# Editing a nanobody against a bacterial EIIA component

Our target was the bacterial PTS system glucitol/sorbitol-specific EIIA component.

Target sequence: MMIYCARIVAIGLFVADGLTDKMLITFDSNGPKDCLDYSLSLEPSFREESLMILPGDRLMLAGHDYLVTAVGKGAQQALFELGHLTLVFNGDLNPCHVGAVHLSGPVPNLRDLHGNLVIEEGRP

Starting nanobody, numbered sequentially along the chain: QLQLVESGGGLVQAGGSMRLSCAASGSSSGPWMGWHRQAPGKQRELVAAIFLVDIEYDDSVKGRFTISRDNTKNTVYLQMNSLKVEDTAVYYCAREKGFSPDKLYWGQGTQVTVSS

A model of the two together, with the target as the first chain:
């Protein structure tokens, strides 16, 4: 079941620096400019407010299908209200902060950061 | 080189309020900004942190302290209300260089003393 979908519309100036630290930040394209410099800019097309993003769910980005391994307590609210995620590609089971979503899988290449970011419920 | 200068500390009576400021200058800094404190004989502990729009507080200060930032001045603030004697400490501003979470740059510290 789809929880969230957004189109990637821009890549901020410092996104490449974040990828070297296994981190990728997102924001709605109408967000604060200083946040967008660090972020993929998103245009949301779908959100399912009745569903929770949970460990075991799937995140599709840059041609990868990532396992969600940890979700910060404020991450879903920030995503739905501001388009804001802090993605951490280290497979950790504990979120590093309230806005973080940890993923199992490779750090994406900068040049593949186009198309959609999609979050779906994991299958039982 | 990133330089951090705290200001706004001092003496205040219990129940009072105080605002700390930390201005950053020099080389580039990352998106994380935080306040730590160290009471005499205790370890330095995180009080509040802001990562772009993501905010965390230590449980002992929730509802009393507010962290905020002013990006045009490259400054982070800590508004401290309903101060308690237990809040007495040296308060340190901290920032990450780049996105590296393991390396913090620290200010010189500013003393906050809460009298009963």
């Amino acid at each position: 079941m789809m929880i969230y979908c957004a189109r990637i519309v821009a890549i901020g100036l410092f996104v490449a620096d974040g990828l070297t630290d296994k981190m990728l930040i997102t924001f709605d394209s109408n967000g604060p400019k200083d946040c967008l410099d660090y972020s993929l800019s998103l245009e949301p097309s779908f959100r399912e407010e009745s569903l929770m993003i949970l460990p075991g769910d799937r995140l599709m980005l840059a041609g990868h299908d990532y396992l969600v391994t940890a979700v910060g307590k404020g991450a879903q609210q920030a995503l739905f209200e501001l388009g804001h995620l802090t993605l951490v590609f280290n497979g950790d089971l504990n979120p590093c902060h309230v806005g973080a979503v940890h993923l199992s899988g490779p750090v994406p290449n900068l040049r593949d950061l186009h198309g959609n970011l999609v979050i779906e419920e994991g299958r039982p | 080189q990133l330089q951090l200068v705290e200001s706004g500390g001092g003496l205040v009576q219990a129940g009072g309020s105080m605002r700390l400021s930390c201005a950053a200058s020099g080389s580039s800094s990352g998106p994380w900004m935080g306040w730590h404190r160290q009471a005499p004989g205790k370890q330095r502990e995180l009080v509040a942190a802001i990562f772009l729009v993501d905010i965390e507080y230590d449980d002992s200060v929730k509802g009393r302290f507010t962290i905020s930032r002013d990006n045009t001045k490259n400054t982070v603030y800590l508004q401290m209300n309903s101060l308690k004697v237990e809040d007495t400490a040296v308060y340190y501003c901290a920032r990450e260089k780049g996105f590296s979470p393991d390396k913090l740059y620290w200010g010189q510290g500013t003393q906050v003393t809460v009298s009963s």

All the structures and binding effects here were computed, and only experiments could confirm them.

## Trial 1

We began with four binder edits: P to Q at position 31, D to H at 54, I to W at 55 and F to K at 99. Predicted affinity fell sharply, and no reliable complex emerged. Consider the binder's F99, in CDR3, which had nestled among target D17, G18, D21, M23, I25 and Y38. A charged lysine probably suited that partly greasy site poorly, although any of the four edits could have contributed.

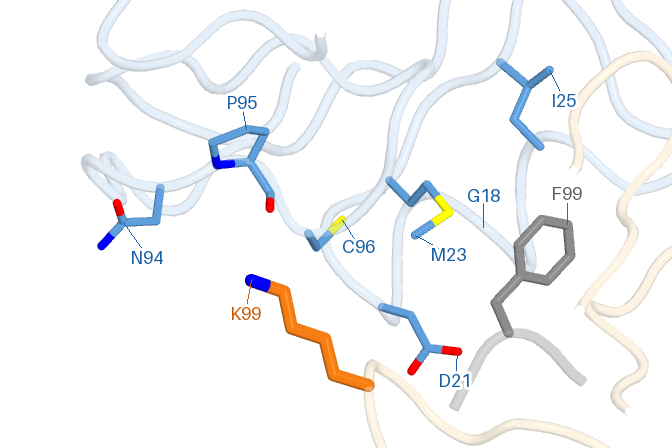
F to K at position 99, overlaid on the earlier pose, with the old side chain gray, the new one orange and target residues, including D21, M23 and I25, blue. Throughout, dashed lines are the polar contacts of just the one model drawn; a bond that most other predictions lack is treated as absent in the text.

## Trial 2

Next came G to V at position 30 and F to S at 51. Again predicted affinity fell far below the start, and the binder could not be placed with confidence. Its G30 had made no lasting contact, but its F51 had rested against target M23, I25, T86 and H97. Losing that large ring was the likelier cause.

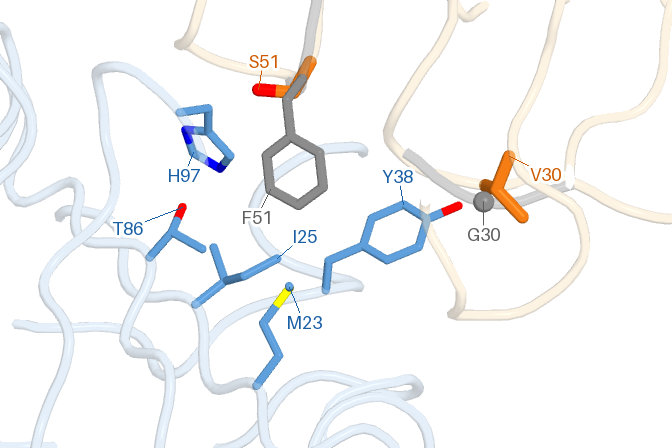
F to S at position 51 and G to V at 30, overlaid on the earlier pose, with target M23, I25, Y38, T86 and H97.

## Trial 3

This trial combined S to E at position 29, G to D at 30, L to V at 52 and V to P at 53. Predicted affinity fell steeply, leaving the binding geometry uncertain. The binder's L52 had touched target I25, F27, C35 and Y38, and its V53 had touched F27 and H84. A shorter side chain and a rigid proline may have spoiled that fit, though the added charges were suspects too. The starting design remained the current lead.

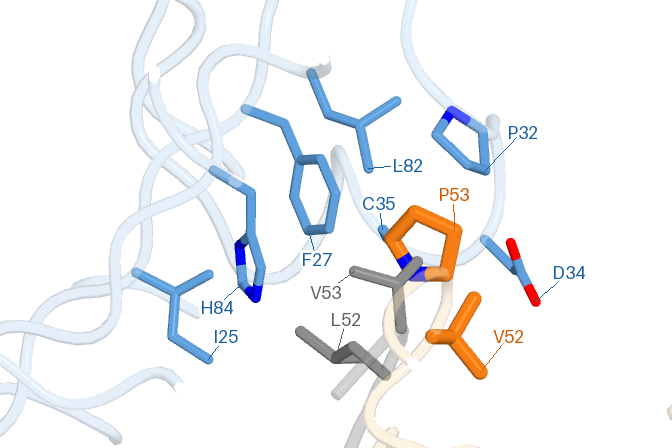
L to V at position 52 and V to P at 53, near target I25, F27, C35 and H84.

## Trial 4

With a single edit, E to S at position 96, predicted affinity rose. Neither side chain made steady contact with the target, so any explanation had to be indirect. The binder's F99 gained a contact with target F14, hinting that CDR3 had settled differently. This variant became the current lead.

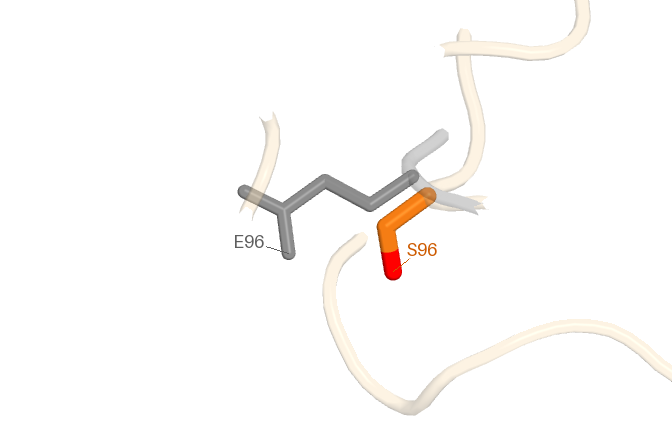
E to S at position 96, with no target residue near enough to draw.

## Trial 5

What about S to I at position 29? Predicted affinity held about level. Both side chains only grazed target Y38, so the extra hydrophobic surface apparently found little use. Elsewhere, binder L52 lost target F27, and binder R69 lost its salt bridge to target D34. The edit was not kept.

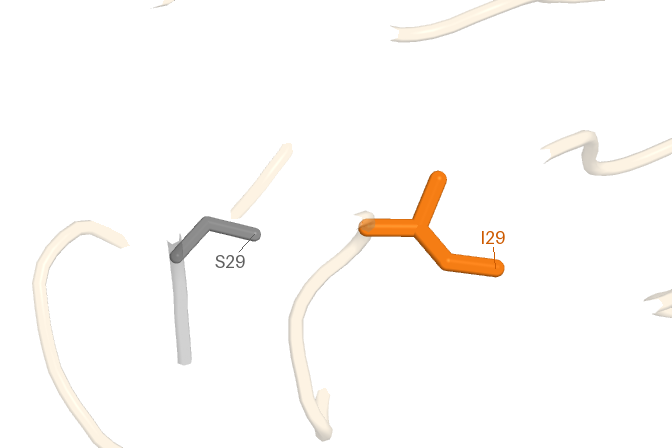
S to I at position 29, with the old binder overlaid on the new pose and no target residue within drawing range.

## Trial 6

After S to D at position 100, predicted affinity fell. The serine had brushed target D21 and M23, while the aspartate brushed only D21. Two neighbouring acids might have repelled each other in this setting, though such light contact was thin evidence. Despite a new backbone hydrogen bond from binder S29 to target Y38, the current lead stood.

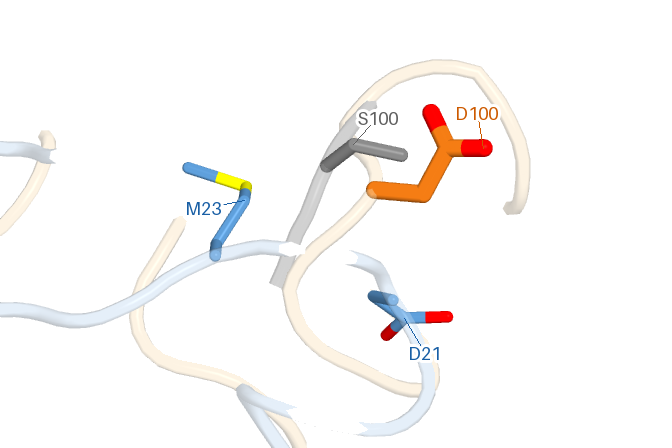
S to D at position 100, beside target D21 and M23.

## Trial 7

The edit here was E to Y at position 56, and predicted affinity fell. The glutamate had lain against target H97 and V98 and hydrogen-bonded to the V98 backbone. Tyrosine kept none of this, perhaps because its stiff ring could not follow the same path. The glutamate stayed.

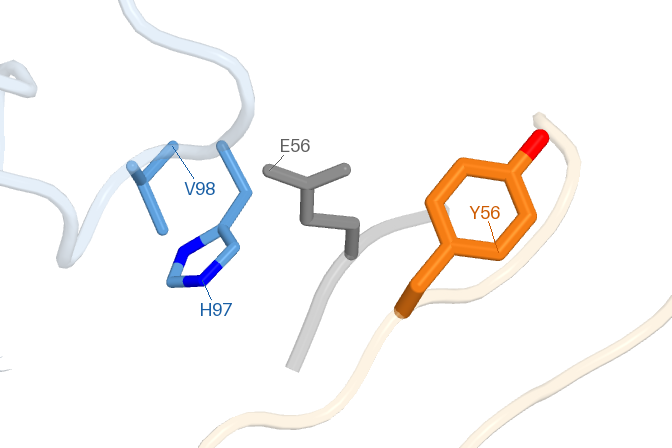
E to Y at position 56, with target H97 and V98.

## Trial 8

Four edits arrived together: S to T at position 28, S to I at 29, G to S at 30 and S to D at 100. Predicted affinity rose, and all four entered the current lead. The binder's I29 now lay against target F14 and D17, where serine had merely grazed Y38. Its T28 and S30 made no steady contact, and its D100 sat near the like charge of target D21.

Remember that, taken singly, the isoleucine had been neutral and the aspartate unfavorable. The neighbouring edits may have reshaped CDR1 so that the isoleucine found a partner, but no one edit could claim the gain.

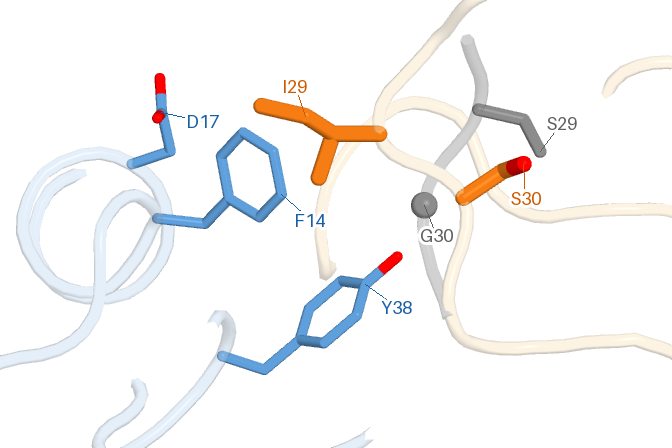
S to I at position 29 and G to S at 30, with target F14, D17 and Y38.

## Trial 9

When P to F at position 31 was paired with E to I at 56, predicted affinity fell sharply. Binder position 31 traded target Y38 for I25. The new isoleucine still touched target H97 but could not hydrogen-bond to the V98 backbone. Binder I29, L52 and F99 each lost a contact too, suggesting a wider shift that new contacts with target Y38 and H97 did not repay. Both edits were dropped.

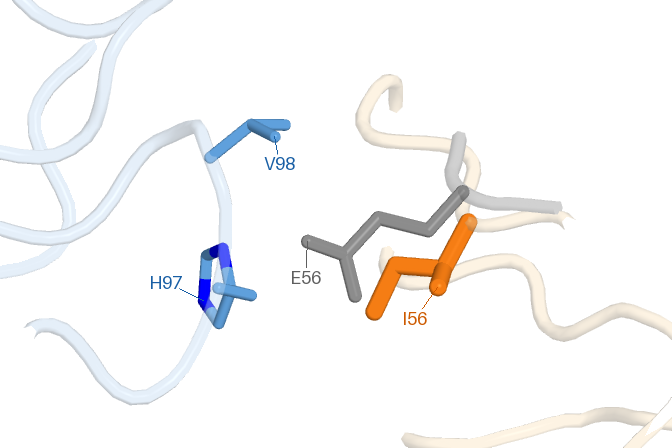
E to I at position 56, with target H97 and V98.

## Trial 10

Now take I to L at position 55, K to Y at 97, F to H at 99 and D to H at 100. Predicted affinity fell a long way, and none was kept. Binder positions 55 and 97 had little contact before or after, and H100 exchanged a like-charge encounter for contact with target M23. The binder's H99 kept the backbone hydrogen bond to target D21 but lost F14 and I25. A smaller, more polar ring plausibly filled that site less well, though its effect was not isolated.

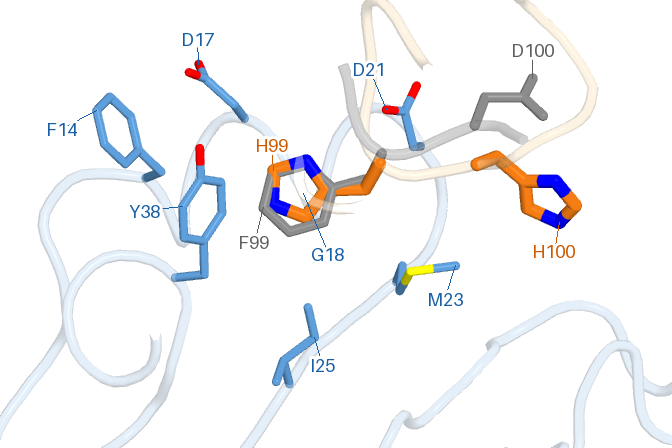
F to H at position 99 and D to H at 100, among target residues including F14, D21, M23 and I25.

## Trial 11

Two adjacent CDR2 edits followed, L to F at position 52 and V to T at 53, and predicted affinity rose. The phenylalanine met the same target residues as leucine, I25, F27, C35 and Y38, presumably covering that hydrophobic, aromatic patch more fully. The threonine kept target F27 and exchanged H84 for L82. Binder F51 regained target T86, while binder P31 lost Y38 and binder E56 lost both H97 and its hydrogen bond to V98. This became the current lead.

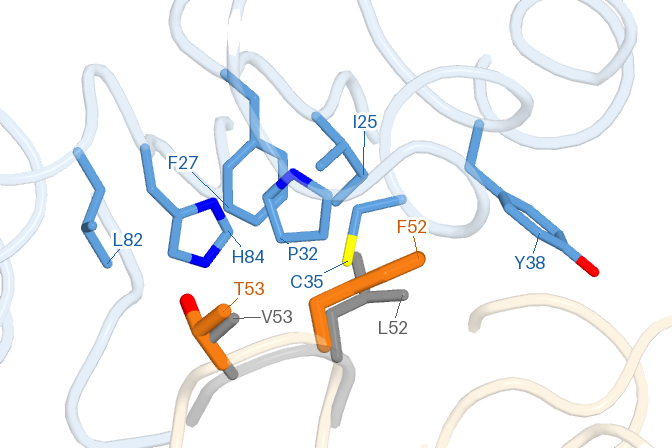
L to F at position 52 and V to T at 53, with target I25, F27, C35, Y38, L82 and H84.

## Trial 12

Two positions then reverted, through I to S at position 29 and T to V at 53. Predicted affinity fell. The serine only skimmed target D17 and Y38, giving up isoleucine's hold on F14 and D17, and the valine switched from target L82 back to H84. Either change could have mattered, and neither was retained.

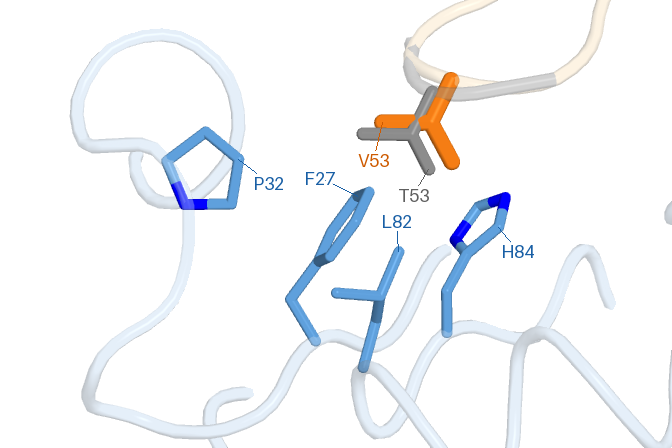
T to V at position 53, with target F27, P32, L82 and H84.

## Trial 13

And D to V at position 100? Predicted affinity fell steeply. Valine actually made closer contact with target D21 and M23 than aspartate had, so the local picture did not explain it. However, binder I29 lost target F14 and D17, and binder F51 lost M23, suggesting a cost paid elsewhere. The aspartate stayed.

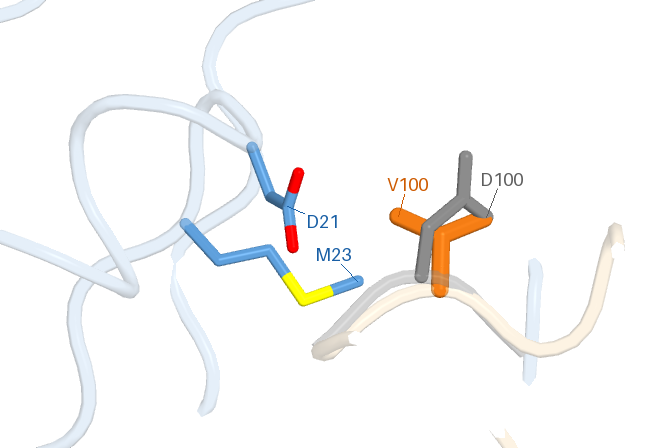
D to V at position 100, beside target D21 and M23.

## Trial 14

With I to T at position 29 and F to L at 52, predicted affinity fell far below the current lead. The threonine kept target F14 and added a backbone hydrogen bond to Y38, but lost D17. The leucine kept the ring's partners, while binder T53 lost target L82. Reduced hydrophobic bulk at both edited positions was a plausible reason.

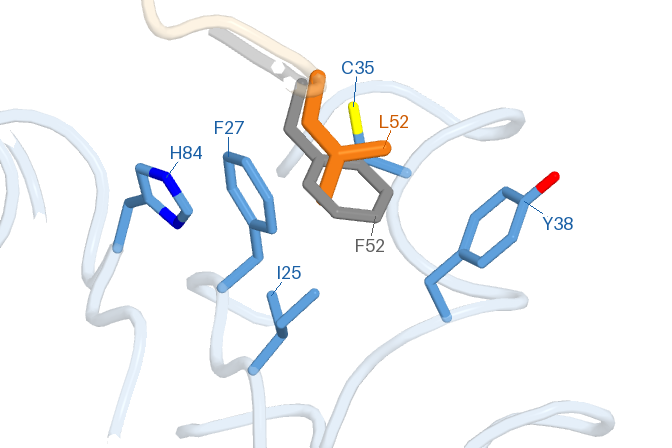
F to L at position 52, with target I25, F27, C35, Y38 and H84.

## Trial 15

On its own, D to S at position 54 made predicted affinity fall sharply. The aspartate had hydrogen-bonded to target H84, whereas serine only brushed H84, H97, V98 and G99. Binder T53 picked up a hydrogen bond to H84, but a neutral hydroxyl apparently could not replace a carboxylate beside that histidine. The current lead was unchanged.

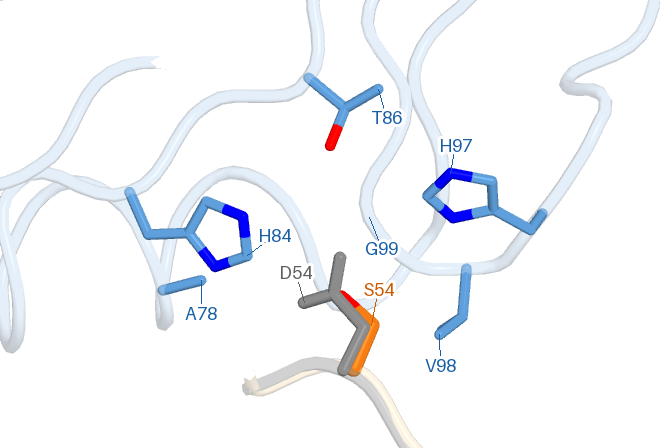
D to S at position 54, near target H84, H97, V98 and G99.

## Trial 16

This variant carried F to Y at position 51, I to N at 55, F to P at 99 and D to G at 100. Predicted affinity fell heavily, with no trustworthy bound arrangement, and it was discarded. Proline removed binder F99's ring and its backbone NH, possibly breaking the hydrogen bond to target D21. Tyrosine brought a hydroxyl to the site beside target M23 and I25. These effects could not be separated.

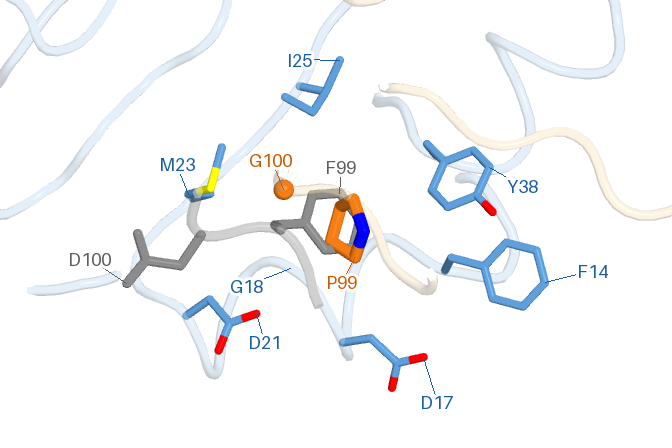
F to P at position 99 and D to G at 100, among target residues including D17, D21, M23, I25 and Y38.

## Trial 17

Here F to L at position 52 came alone, and predicted affinity fell. Both side chains reached target I25, F27, C35 and Y38, so the ring's advantage probably lay in how well it fitted them. The fall was smaller than in trial 14, suggesting that threonine at binder position 29 had carried its own cost. The phenylalanine stayed.

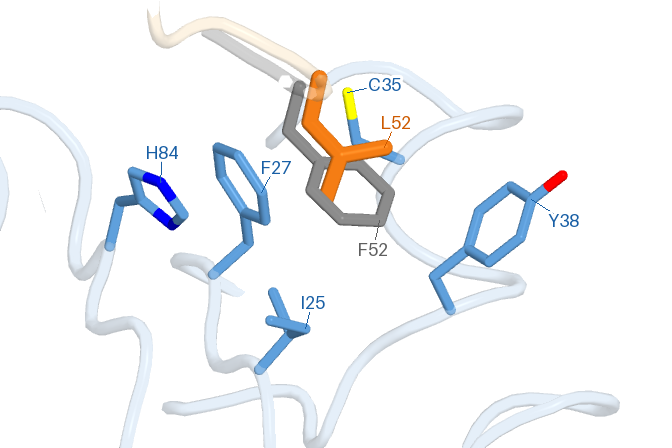
F to L at position 52, facing target I25, F27, C35, Y38 and H84.

## What the target wanted

The best design overall came from trial 11, with predicted affinity far above the start and a confidently modelled interface. It carried the edits of trials 4, 8 and 11.

Final sequence: QLQLVESGGGLVQAGGSMRLSCAASGSTISPWMGWHRQAPGKQRELVAAIFFTDIEYDDSVKGRFTISRDNTKNTVYLQMNSLKVEDTAVYYCARSKGFDPDKLYWGQGTQVTVSS

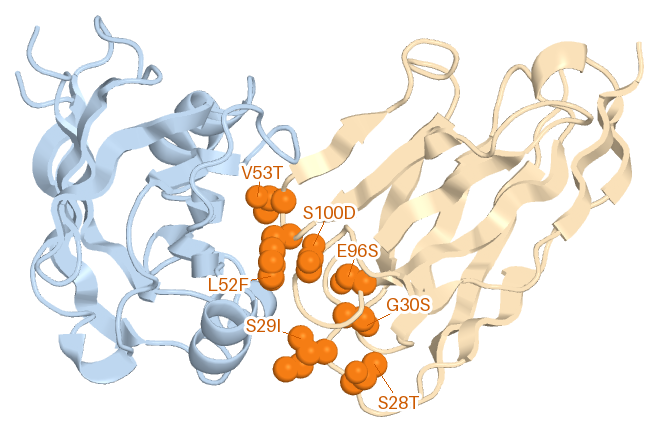
The whole final complex, with the target pale blue, the binder pale orange and side chains that differ from the start as orange spheres.

So what should you take away? The predictions favored three binder phenylalanines around target I25. F51 also reached target M23, T86 and H97, while F52 covered F27, C35 and Y38. F99 lay against target D17, G18, D21 and Y38, with a backbone hydrogen bond to D21. Of these rings, only F52 was tested alone.

Around that core, they favored an aspartate at binder position 54 to hydrogen-bond with target H84, and an isoleucine at 29, alongside T28 and S30, to meet target F14 and D17. Binder T53 touched target F27 and L82, and framework N71 hydrogen-bonded to target D34. Glutamate was preferred to tyrosine at binder position 56, and serine to glutamate at 96.

The predictions argued against shrinking the rings or making them polar, removing the acid at 54, or placing bulky hydrophobic residues at 56. They also called for judging positions 29 and 100 in context: aspartate at 100 was unfavorable alone, yet far preferable to valine in the final design, even though valine touched the target more closely.